Sequence Variants of a Minibinder Against an AbiEi Domain Protein

The surface covered by the binder ran across strands of the target and onto neighboring loops and helices, mixing acidic side chains, exposed backbone groups and some nonpolar side chains. The target was an AbiEi antitoxin C-terminal domain-containing protein from Actinomycetes, and the binder was a helical design of 65 residues.

Target sequence: MEKDATSQPTRHSGVPPELARMPMRTFTARNAAAFYSYPHQRLSKLTARGLLHRPAHGYYTVVPLDHLDRRWLPGLEATAAGIATAVFDADHAVLMGISAARVHGAIPRALAVAVVAVPRQRAALRLTDRDAIVRFVTRDTDNLDAETISTELGSTLVTTPEQTVLDLAHRPDLGDSATDVPTAVRTLYRRCDPEQLDRLAHAQRLRAALDRVMGMLEYP

Starting binder sequence: MSAAERARILELRRRLNRLNRRYRDERGPELGRALRRRIRRAAQRGLTDDEFEEFYREVERLVDA

Backbone model:
Amino acid sequence: MEKDATSQPTRHSGVPPELARMPMRTFTARNAAAFYSYPHQRLSKLTARGLLHRPAHGYYTVVPLDHLDRRWLPGLEATAAGIATAVFDADHAVLMGISAARVHGAIPRALAVAVVAVPRQRAALRLTDRDAIVRFVTRDTDNLDAETISTELGSTLVTTPEQTVLDLAHRPDLGDSATDVPTAVRTLYRRCDPEQLDRLAHAQRLRAALDRVMGMLEYP
Amino acid sequence: MSAAERARILELRRRLNRLNRRYRDERGPELGRALRRRIRRAAQRGLTDDEFEEFYREVERLVDA
């Protein structure tokens, strides 16, 4: 019983509610400059206190209050979506490819590459909290077939099952997990509307990708 | 949040995504994207269960009109 009194004698949240409420709980040092005169020093201190998590250089995630007493590592896909959201905005950061497949439950294991569709070119980002990278893919994000999904960091956009299977078939090596693609496509196809698949393939000139999807369905 | 509450919120989000797909299909991609943005913003605001259910009914009326 003494542990709680000793471990938190003057405990206060050092993270402004405005930062804690940012989309996907994720922000950059530039975002923090609106709240701190010396953001680098303050962010380093908050990170050392376990109030922030630093998935990569220049990016911070607000640790949920119910995780402050334990080791916490947010999922790769949520982390990647949060970073992309902080760089661009929540309406123009869309989990795609193998990351979308993972979020939709079609990949039963953790990945080492996350793939996010974004409106402007951005170099891949190596994470510092784990051996993984975030790959940004320039797309017309307004016209992607996408939907909202929940993550442990908050709500984010992900390509629909239809868009995901087409993207996986179109660029199977994009997430460095090409061997997982056929099984992921078979799993996701059960949730696809065939008419929507046809519409997307036509509109985005992905008919060859759709043919490859249909070929993957013959795999046991 | 309890397991039951989490399950209910996940079901409401799935239903909203289905409504958005219908809206896009019936009214076109531009209106579909606008509704997608509204749904994402509502989910990000951290609404109470009652507020989120009210939002769901508002979307349902919009799509069914």
């Amino acid at each position: 019983m003494e542990k709680d009194a000793t471990s938190q004698p003057t405990r206060h949240s050092g993270v402004p509610p405005e930062l804690a409420r940012m989309p996907m709980r994720t922000f950059t040092a530039r975002n923090a400059a609106a709240f701190y005169s010396y953001p680098h020093q303050r962010l380093s201190k908050l990170t050392a206190r376990g109030l922030l998590h630093r998935p990569a250089h220049g990016y911070y995630t607000v640790v949920p209050l119910d995780h402050l007493d334990r080791r916490w590592l947010p999922g790769l896909e949520a982390t990647a979506a949060g970073i992309a959201t902080a760089v661009f905005d929540a309406d123009h950061a869309v989990l795609m490819g193998i990351s979308a497949a993972r979020v939709h439950g079609a990949i039963p294991r953790a990945l080492a590459v996350a793939v996010v569709a974004v409106p402007r070119q951005r170099a891949a980002l190596r994470l510092t909290d784990r051996d993984a990278i975030v790959r940004f893919v320039t797309r017309d994000t307004d016209n992607l077939d996408a939907e909202t999904i929940s993550t442990e960091l908050g709500s984010t956009l992900v390509t629909t099952p239809e868009q995901t299977v087409l993207d996986l078939a179109h660029r199977p090596d994009l997430g460095d997990s090409a061997t997982d693609v056929p099984t992921a496509v078979r799993t996701l196809y059960r949730r696809c509307d065939p008419e929507q698949l046809d519409r997307l393939a036509h509109a985005q000139r992905l008919r060859a990708a759709l043919d490859r999807v249909m070929g993957m369905l013959e795999y046991p | 949040m309890s397991a039951a509450e989490r399950a209910r919120i996940l079901e409401l989000r799935r239903r909203l995504n289905r409504l958005n797909r219908r809206y896009r299909d019936e009214r076109g991609p531009e209106l579909g994207r606008a509704l997608r943005r509204r749904i994402r913003r509502a989910a990000q605001r951290g609404l109470t269960d009652d507020e989120f259910e009210e939002f769901y009914r508002e979307v349902e009326r919009l799509v069914d009109a």

The binder met this surface with its first two helices, mostly through arginines. Each round introduced mutations into the template, meaning the best design up to that point. All structures and binding outcomes were computed rather than measured, and they may be mistaken.

1. Arg40, in the binder's second helix, was changed to Leu. According to the prediction, this variant bound the target far better than the starting design. The arginine had rested against target Ala90 and formed a salt bridge with Asp91. Leucine gave up the bridge, stayed against Ala90 and also settled onto target Ser155, Thr156 and Leu157, while binder Gln44 gained a hydrogen bond to the Ser155 backbone. Covering this patch with a nonpolar side chain was apparently worth more than the charge pair. The variant became the template.

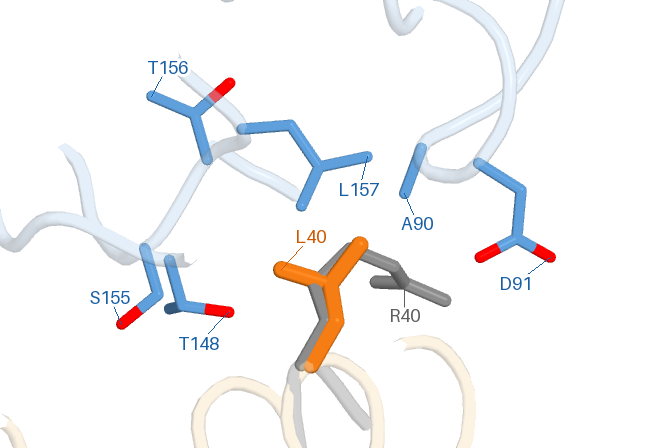
Binder Arg40 to Leu, with the old side chain in gray, the new one in orange, and target residues including Ala90, Asp91 and Leu157 in blue. Only one of the repeated predictions is pictured each time, with dashes for its possible hydrogen bonds; the text follows the consensus of the predictions, so the two can differ.

2. Arg13, in the binder's first helix, was changed to Ile. In this variant, the binder's predicted hold on the target was much weaker. The arginine had donated hydrogen bonds to target Ser150 and Ser155, which an isoleucine side chain cannot do. The variant could not be placed reliably on the target, so the part played by those bonds remained uncertain. The template was kept.

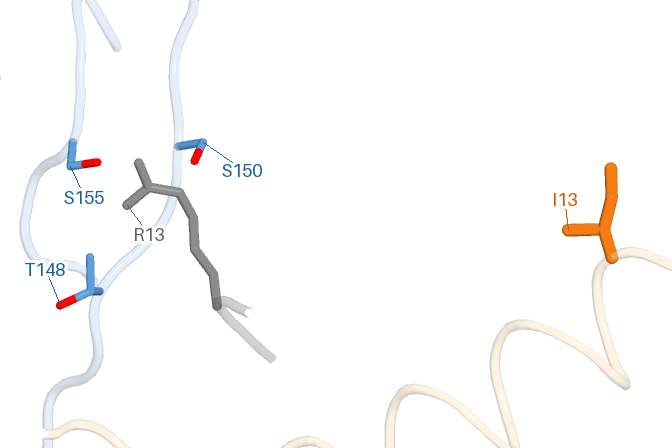
Binder Arg13 to Ile, laid onto the template's pose beside target Thr148, Ser150 and Ser155.

3. Two binder mutations were combined, Asn17 to Tyr in the first helix and Arg33 to Tyr in the second. Together they were predicted to strongly disfavor binding. Asn17 had hydrogen bonded to the backbone of target Thr148, and Arg33 had lain against target Asp142, bonding to its backbone and to Asn143. No dependable binding arrangement emerged. Bulky rings may have disrupted these polar contacts, but this round could not separate their effects. Neither was retained.

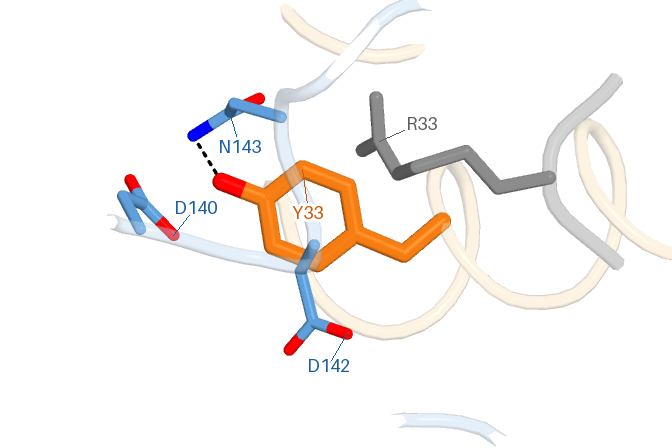
Binder Arg33 to Tyr near target Asp140, Asp142 and Asn143.

4. For Arg37 to Asp with Ala43 to Lys, both in the binder's second helix, the computed verdict was strongly unfavorable. Arg37 had leaned on target Asp91, and the aspartate now put a negative charge beside that acid. Ala43 had only grazed target Thr148 and Ser155, whereas lysine hydrogen bonded to the former and pressed against the latter. The binder shifted, losing the bonds from its Arg13 to target Ser155 and from its Arg36 to the target Leu144 backbone. Charge repulsion was a plausible cause, although the lysine could also have contributed. The template stood.

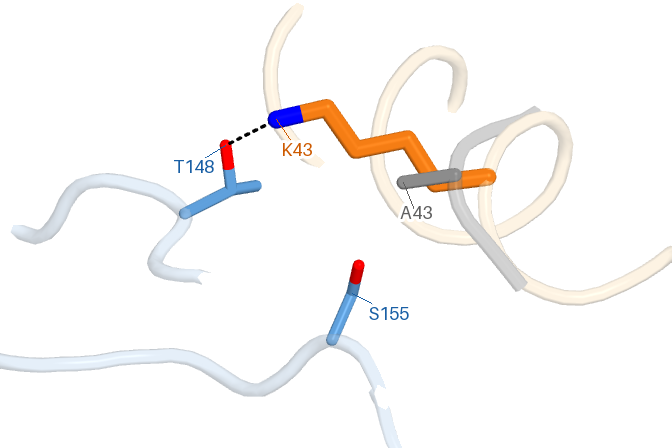
Binder Ala43 to Lys with target Thr148 and Ser155.

5. Gln44, in the binder's second helix, was changed to Leu. By the prediction, the variant bound far worse than the template. Glutamine had hydrogen bonded to the backbone of target Ser155, and leucine has no polar group to do the same. The binder's placement became uncertain, suggesting that this bond helped to locate the helix. Gln44 was retained.

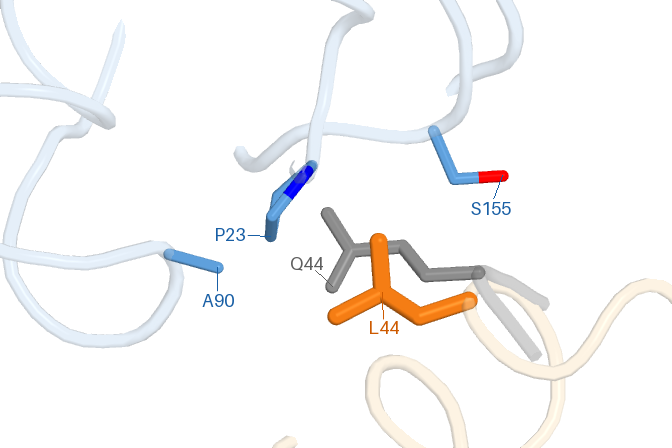
Binder Gln44 to Leu near target Pro23, Ala90 and Ser155.

6. Binder Arg13 was changed to Phe. The modelled hold on the target was much weaker than the template's. A phenyl ring could not reproduce the hydrogen bonds to target Ser150 and Ser155, and no credible complex was obtained to show what it did instead. Added nonpolar bulk here appeared to offer no compensation, and the mutation was dropped.

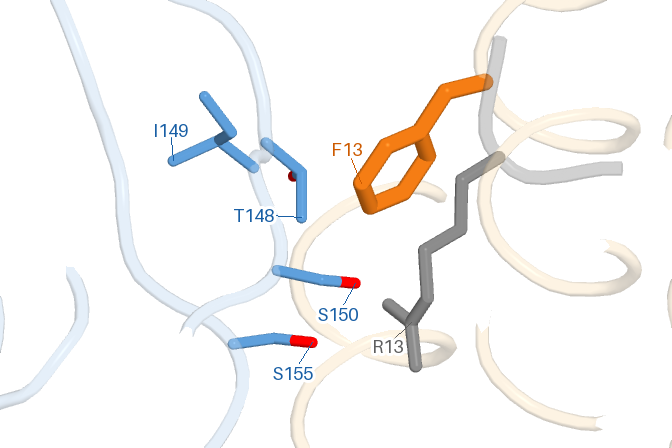
Binder Arg13 to Phe, superimposed on the template's pose with target Thr148, Ile149, Ser150 and Ser155.

7. Leu40 to Glu and Gln44 to Leu, made together in the binder's second helix, were predicted to disfavor binding heavily. The first introduced a charge where leucine had covered target Ala90 and Leu157, and the second removed the bond to the target Ser155 backbone. The variant had no well-defined position on the target. Because Gln44 to Leu was already damaging alone, the cost of the glutamate could not be judged. The template was unchanged.

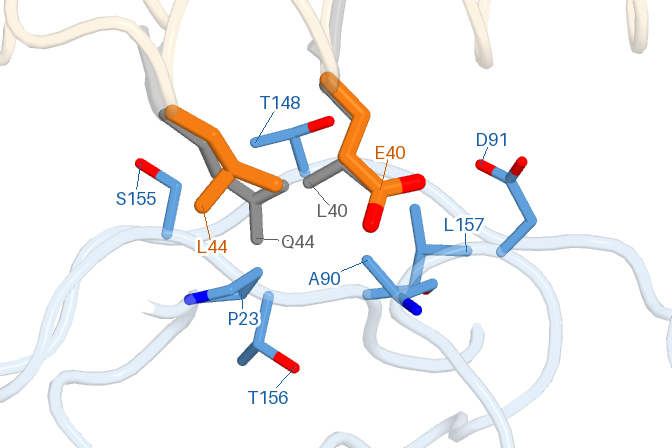
Binder Leu40 to Glu and Gln44 to Leu, laid onto the template's pose near target Ala90, Asp91, Ser155 and Leu157.

8. For binder Asn17 to Tyr on its own, the predicted verdict was strongly unfavorable. Asparagine's small amide had bonded to the backbone of target Thr148, and with tyrosine the complex could not be modelled with confidence. The ring was probably too large for so close an approach to the strand. This mutation was enough to account for round 3, leaving the effect of Arg33 to Tyr unknown. Asn17 stayed.

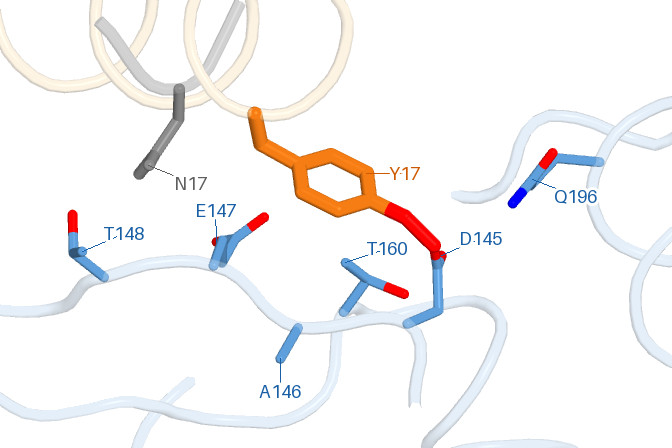
Binder Asn17 to Tyr among target residues including Ala146, Glu147 and Thr148.

9. Arg36, in the binder's second helix, was changed to Ser. According to the prediction, this variant bound far worse than the template. Arginine had served a double purpose, lying across target Ala146 and Leu157 while hydrogen bonding to the Leu144 backbone. Serine was presumably too short for either task, and no reliable placement was found. The arginine was kept.

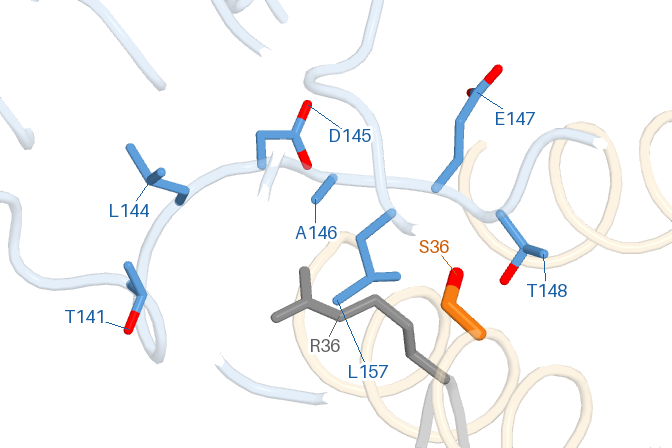
Binder Arg36 to Ser with target residues including Leu144, Ala146 and Leu157.

10. Binder Leu40 was changed to Ala. In this variant, the expected hold on the target was much weaker. Leucine had spanned target Ala90 and the strand from Ser155 to Leu157, more than a methyl group could cover, and the binder's position became uncertain. The benefit in round 1 therefore seemed to require leucine's packing, beyond simple removal of the arginine. The template remained in place.

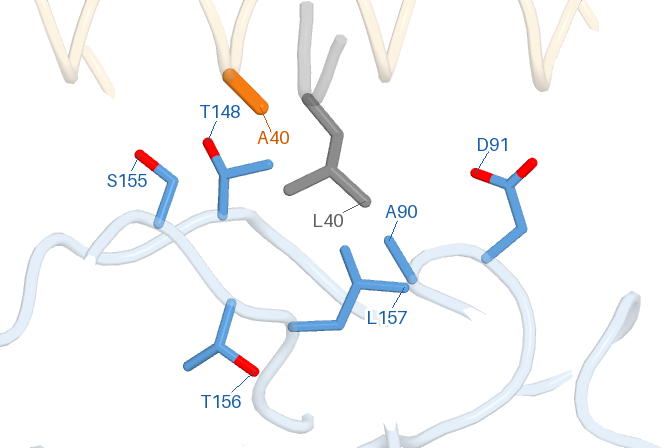
Binder Leu40 to Ala facing target residues including Ala90, Ser155, Thr156 and Leu157.

11. Arg24 to Leu in the binder's first helix, together with Arg36 to Tyr in its second, strongly disfavored binding in the prediction. Arg24 had formed a salt bridge with target Asp145, though it also lay near the like charge of target Arg199. Arg36 had bonded to the target Leu144 backbone and covered Ala146 and Leu157. No trustworthy complex resulted. Either loss could have been responsible, and both mutations were discarded.

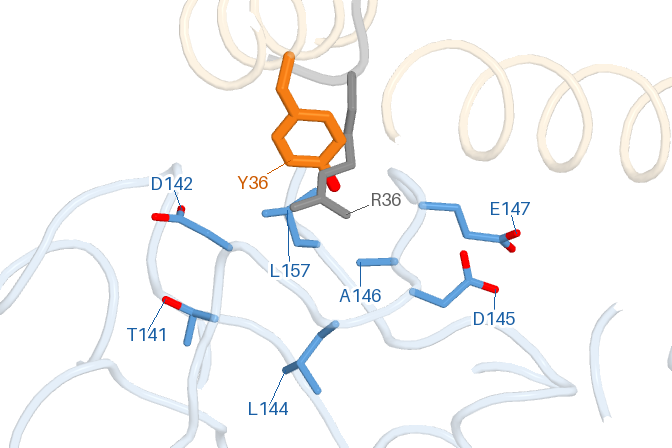
Binder Arg36 to Tyr near target residues including Leu144, Asp145, Ala146 and Leu157.

12. For binder Leu40 to Tyr, the computed verdict was unfavorable by a wide margin. Tyrosine still lay against target Ala90, Thr156 and Leu157 but lacked leucine's contact with Ser155. That modest difference did not fully explain so large a decline, though a flat ring with a polar tip may have fitted the patch less well. Leucine was retained.

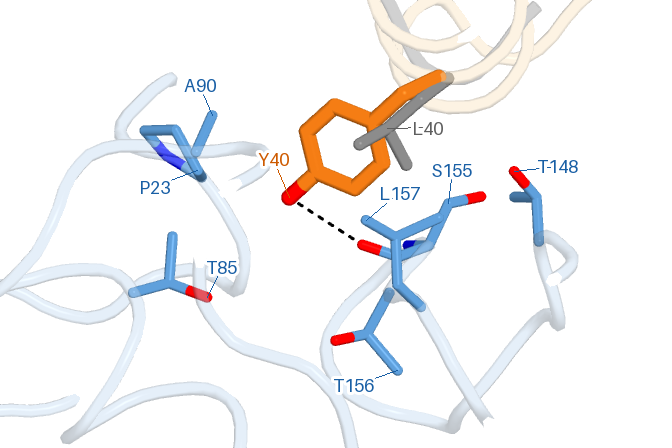
Binder Leu40 to Tyr with target residues including Ala90, Ser155, Thr156 and Leu157.

13. Binder Arg37 was changed to Gln, and Phe52, in the third helix, to Leu. According to the prediction, the variant bound about as well as the template. Glutamine rested on target Asp91 as arginine had, and neither residue at position 52 touched the target consistently. A positive charge at position 37 thus appeared dispensable, despite the neighboring acid. Neither mutation was carried forward.

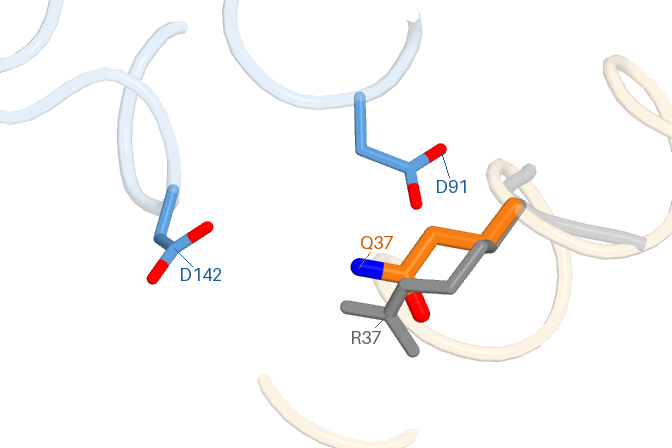
Binder Arg37 to Gln beside target Asp91 and Asp142.

14. Binder Arg13 and Arg37 were both changed to Ile. In this variant, the predicted hold on the target was much stronger. Position 13 exchanged its hydrogen bonds to target Ser150 and Ser155 for packing against Thr148, whose methyl group suits a nonpolar partner. Position 37 remained against target Asp91. Arg13 to Ile had fared badly in round 2, so adding Ile37 made the difference, although the contacts did not show why. Ile37 was never tried alone, leaving open whether Ile13 helped or was merely tolerated. This variant, which still carried Leu40, became the template.

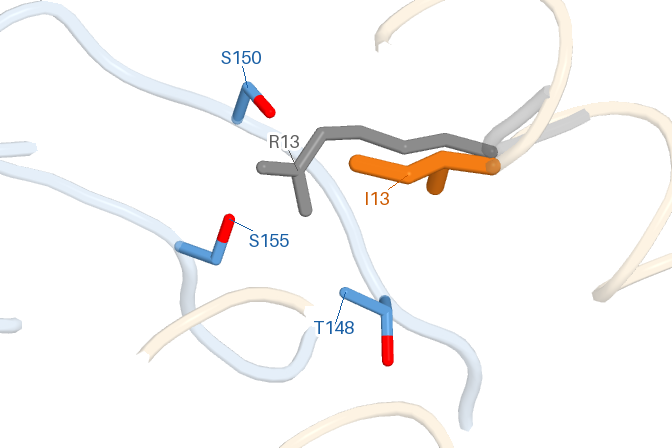
Binder Arg13 to Ile with target Thr148, Ser150 and Ser155.

15. Asp25 to Asn in the binder's first helix, combined with Ile37 to Met in its second, was predicted to strongly disfavor binding. Asp25 had formed a salt bridge with target Arg199 while lying near the like charge of Asp193, and Ile37 had touched target Asp91. Neither replacement kept a steady contact. The binder also moved, separating its Arg24 from target Gln196, its Arg33 from target Asn143 and its Arg41 from target Asp91. Either mutation might have prompted the shift, and neither was kept.

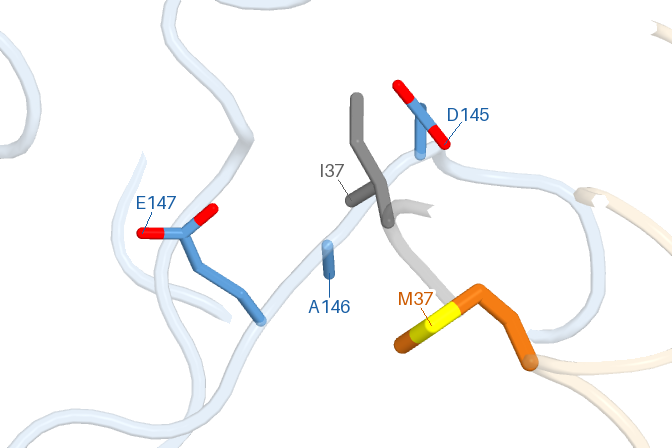
Binder Ile37 to Met, with the template laid onto the variant's pose near target Asp145, Ala146 and Glu147.

16. For binder Leu40 to Phe, the predicted verdict was unfavorable. Phenylalanine kept all of leucine's partners and also reached target Thr148. Elsewhere, however, binder Arg33 lost its hydrogen bond to target Asn143, and binder Arg36 and Ile37 came away from target Leu157 and Asp91, respectively. The larger ring may have gained its local contact by nudging the rest of the helix out of place. The template kept Leu40.

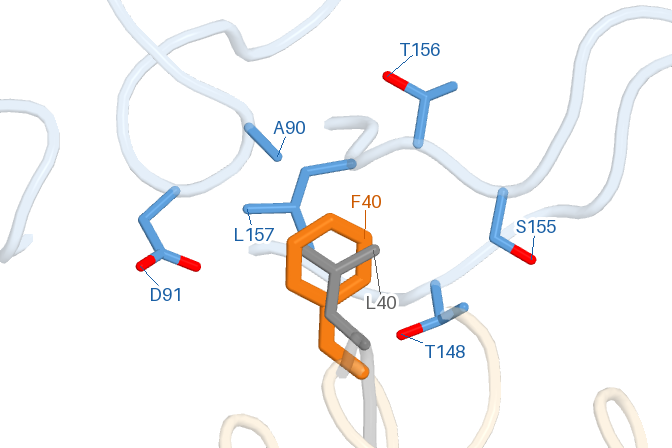
Binder Leu40 to Phe among target residues including Ala90, Thr148, Ser155 and Leu157.

The best design overall was the variant from round 14, which carried Arg13 to Ile, Arg37 to Ile and Arg40 to Leu. It was predicted to bind far better than the starting design, and its interface was modelled with confidence.

Final binder sequence: MSAAERARILELIRRLNRLNRRYRDERGPELGRALRIRILRAAQRGLTDDEFEEFYREVERLVDA

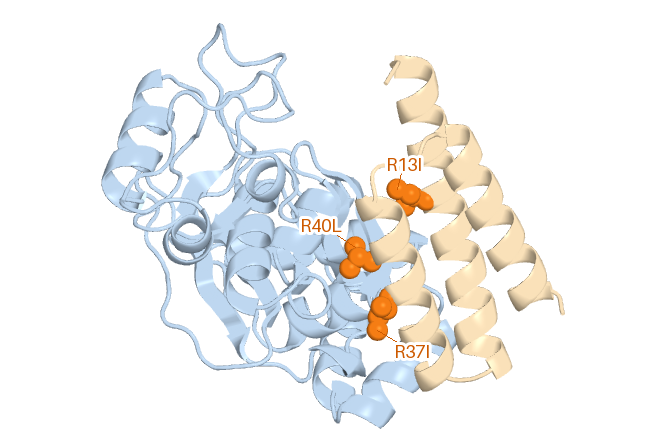
The whole final complex, with the target in pale blue, the binder in pale orange, and the changed side chains Ile13, Ile37 and Leu40 as orange spheres.

Against this target, the predictions favored a medium-sized aliphatic side chain at binder position 40, covering target Ala90 and the strand from Ser155 to Leu157. Leucine outperformed arginine, alanine and both aromatic residues tried. Around it, they favored polar side chains able to reach the target backbone: binder Asn17 to Thr148, Arg36 to Thr141 and Leu144, and Gln44 to Ser155. Isoleucines at binder positions 13 and 37 were favored as a pair. The best design also held salt bridges from binder Arg21, Arg24, Asp25 and Arg41 to target Glu147, Asp145, Arg199 and Asp91, respectively, and hydrogen bonds from binder Arg33 to target Asp142 and Asn143, although none of these positions was tested alone.

The predictions argued against replacing the backbone-binding residues at 17, 36 and 44, and against making position 13 nonpolar while Arg37 remained. Less certainly, they argued against placing an acid beside target Asp91. Overall, they favored compact nonpolar contacts surrounded by backbone hydrogen bonds and complementary charges.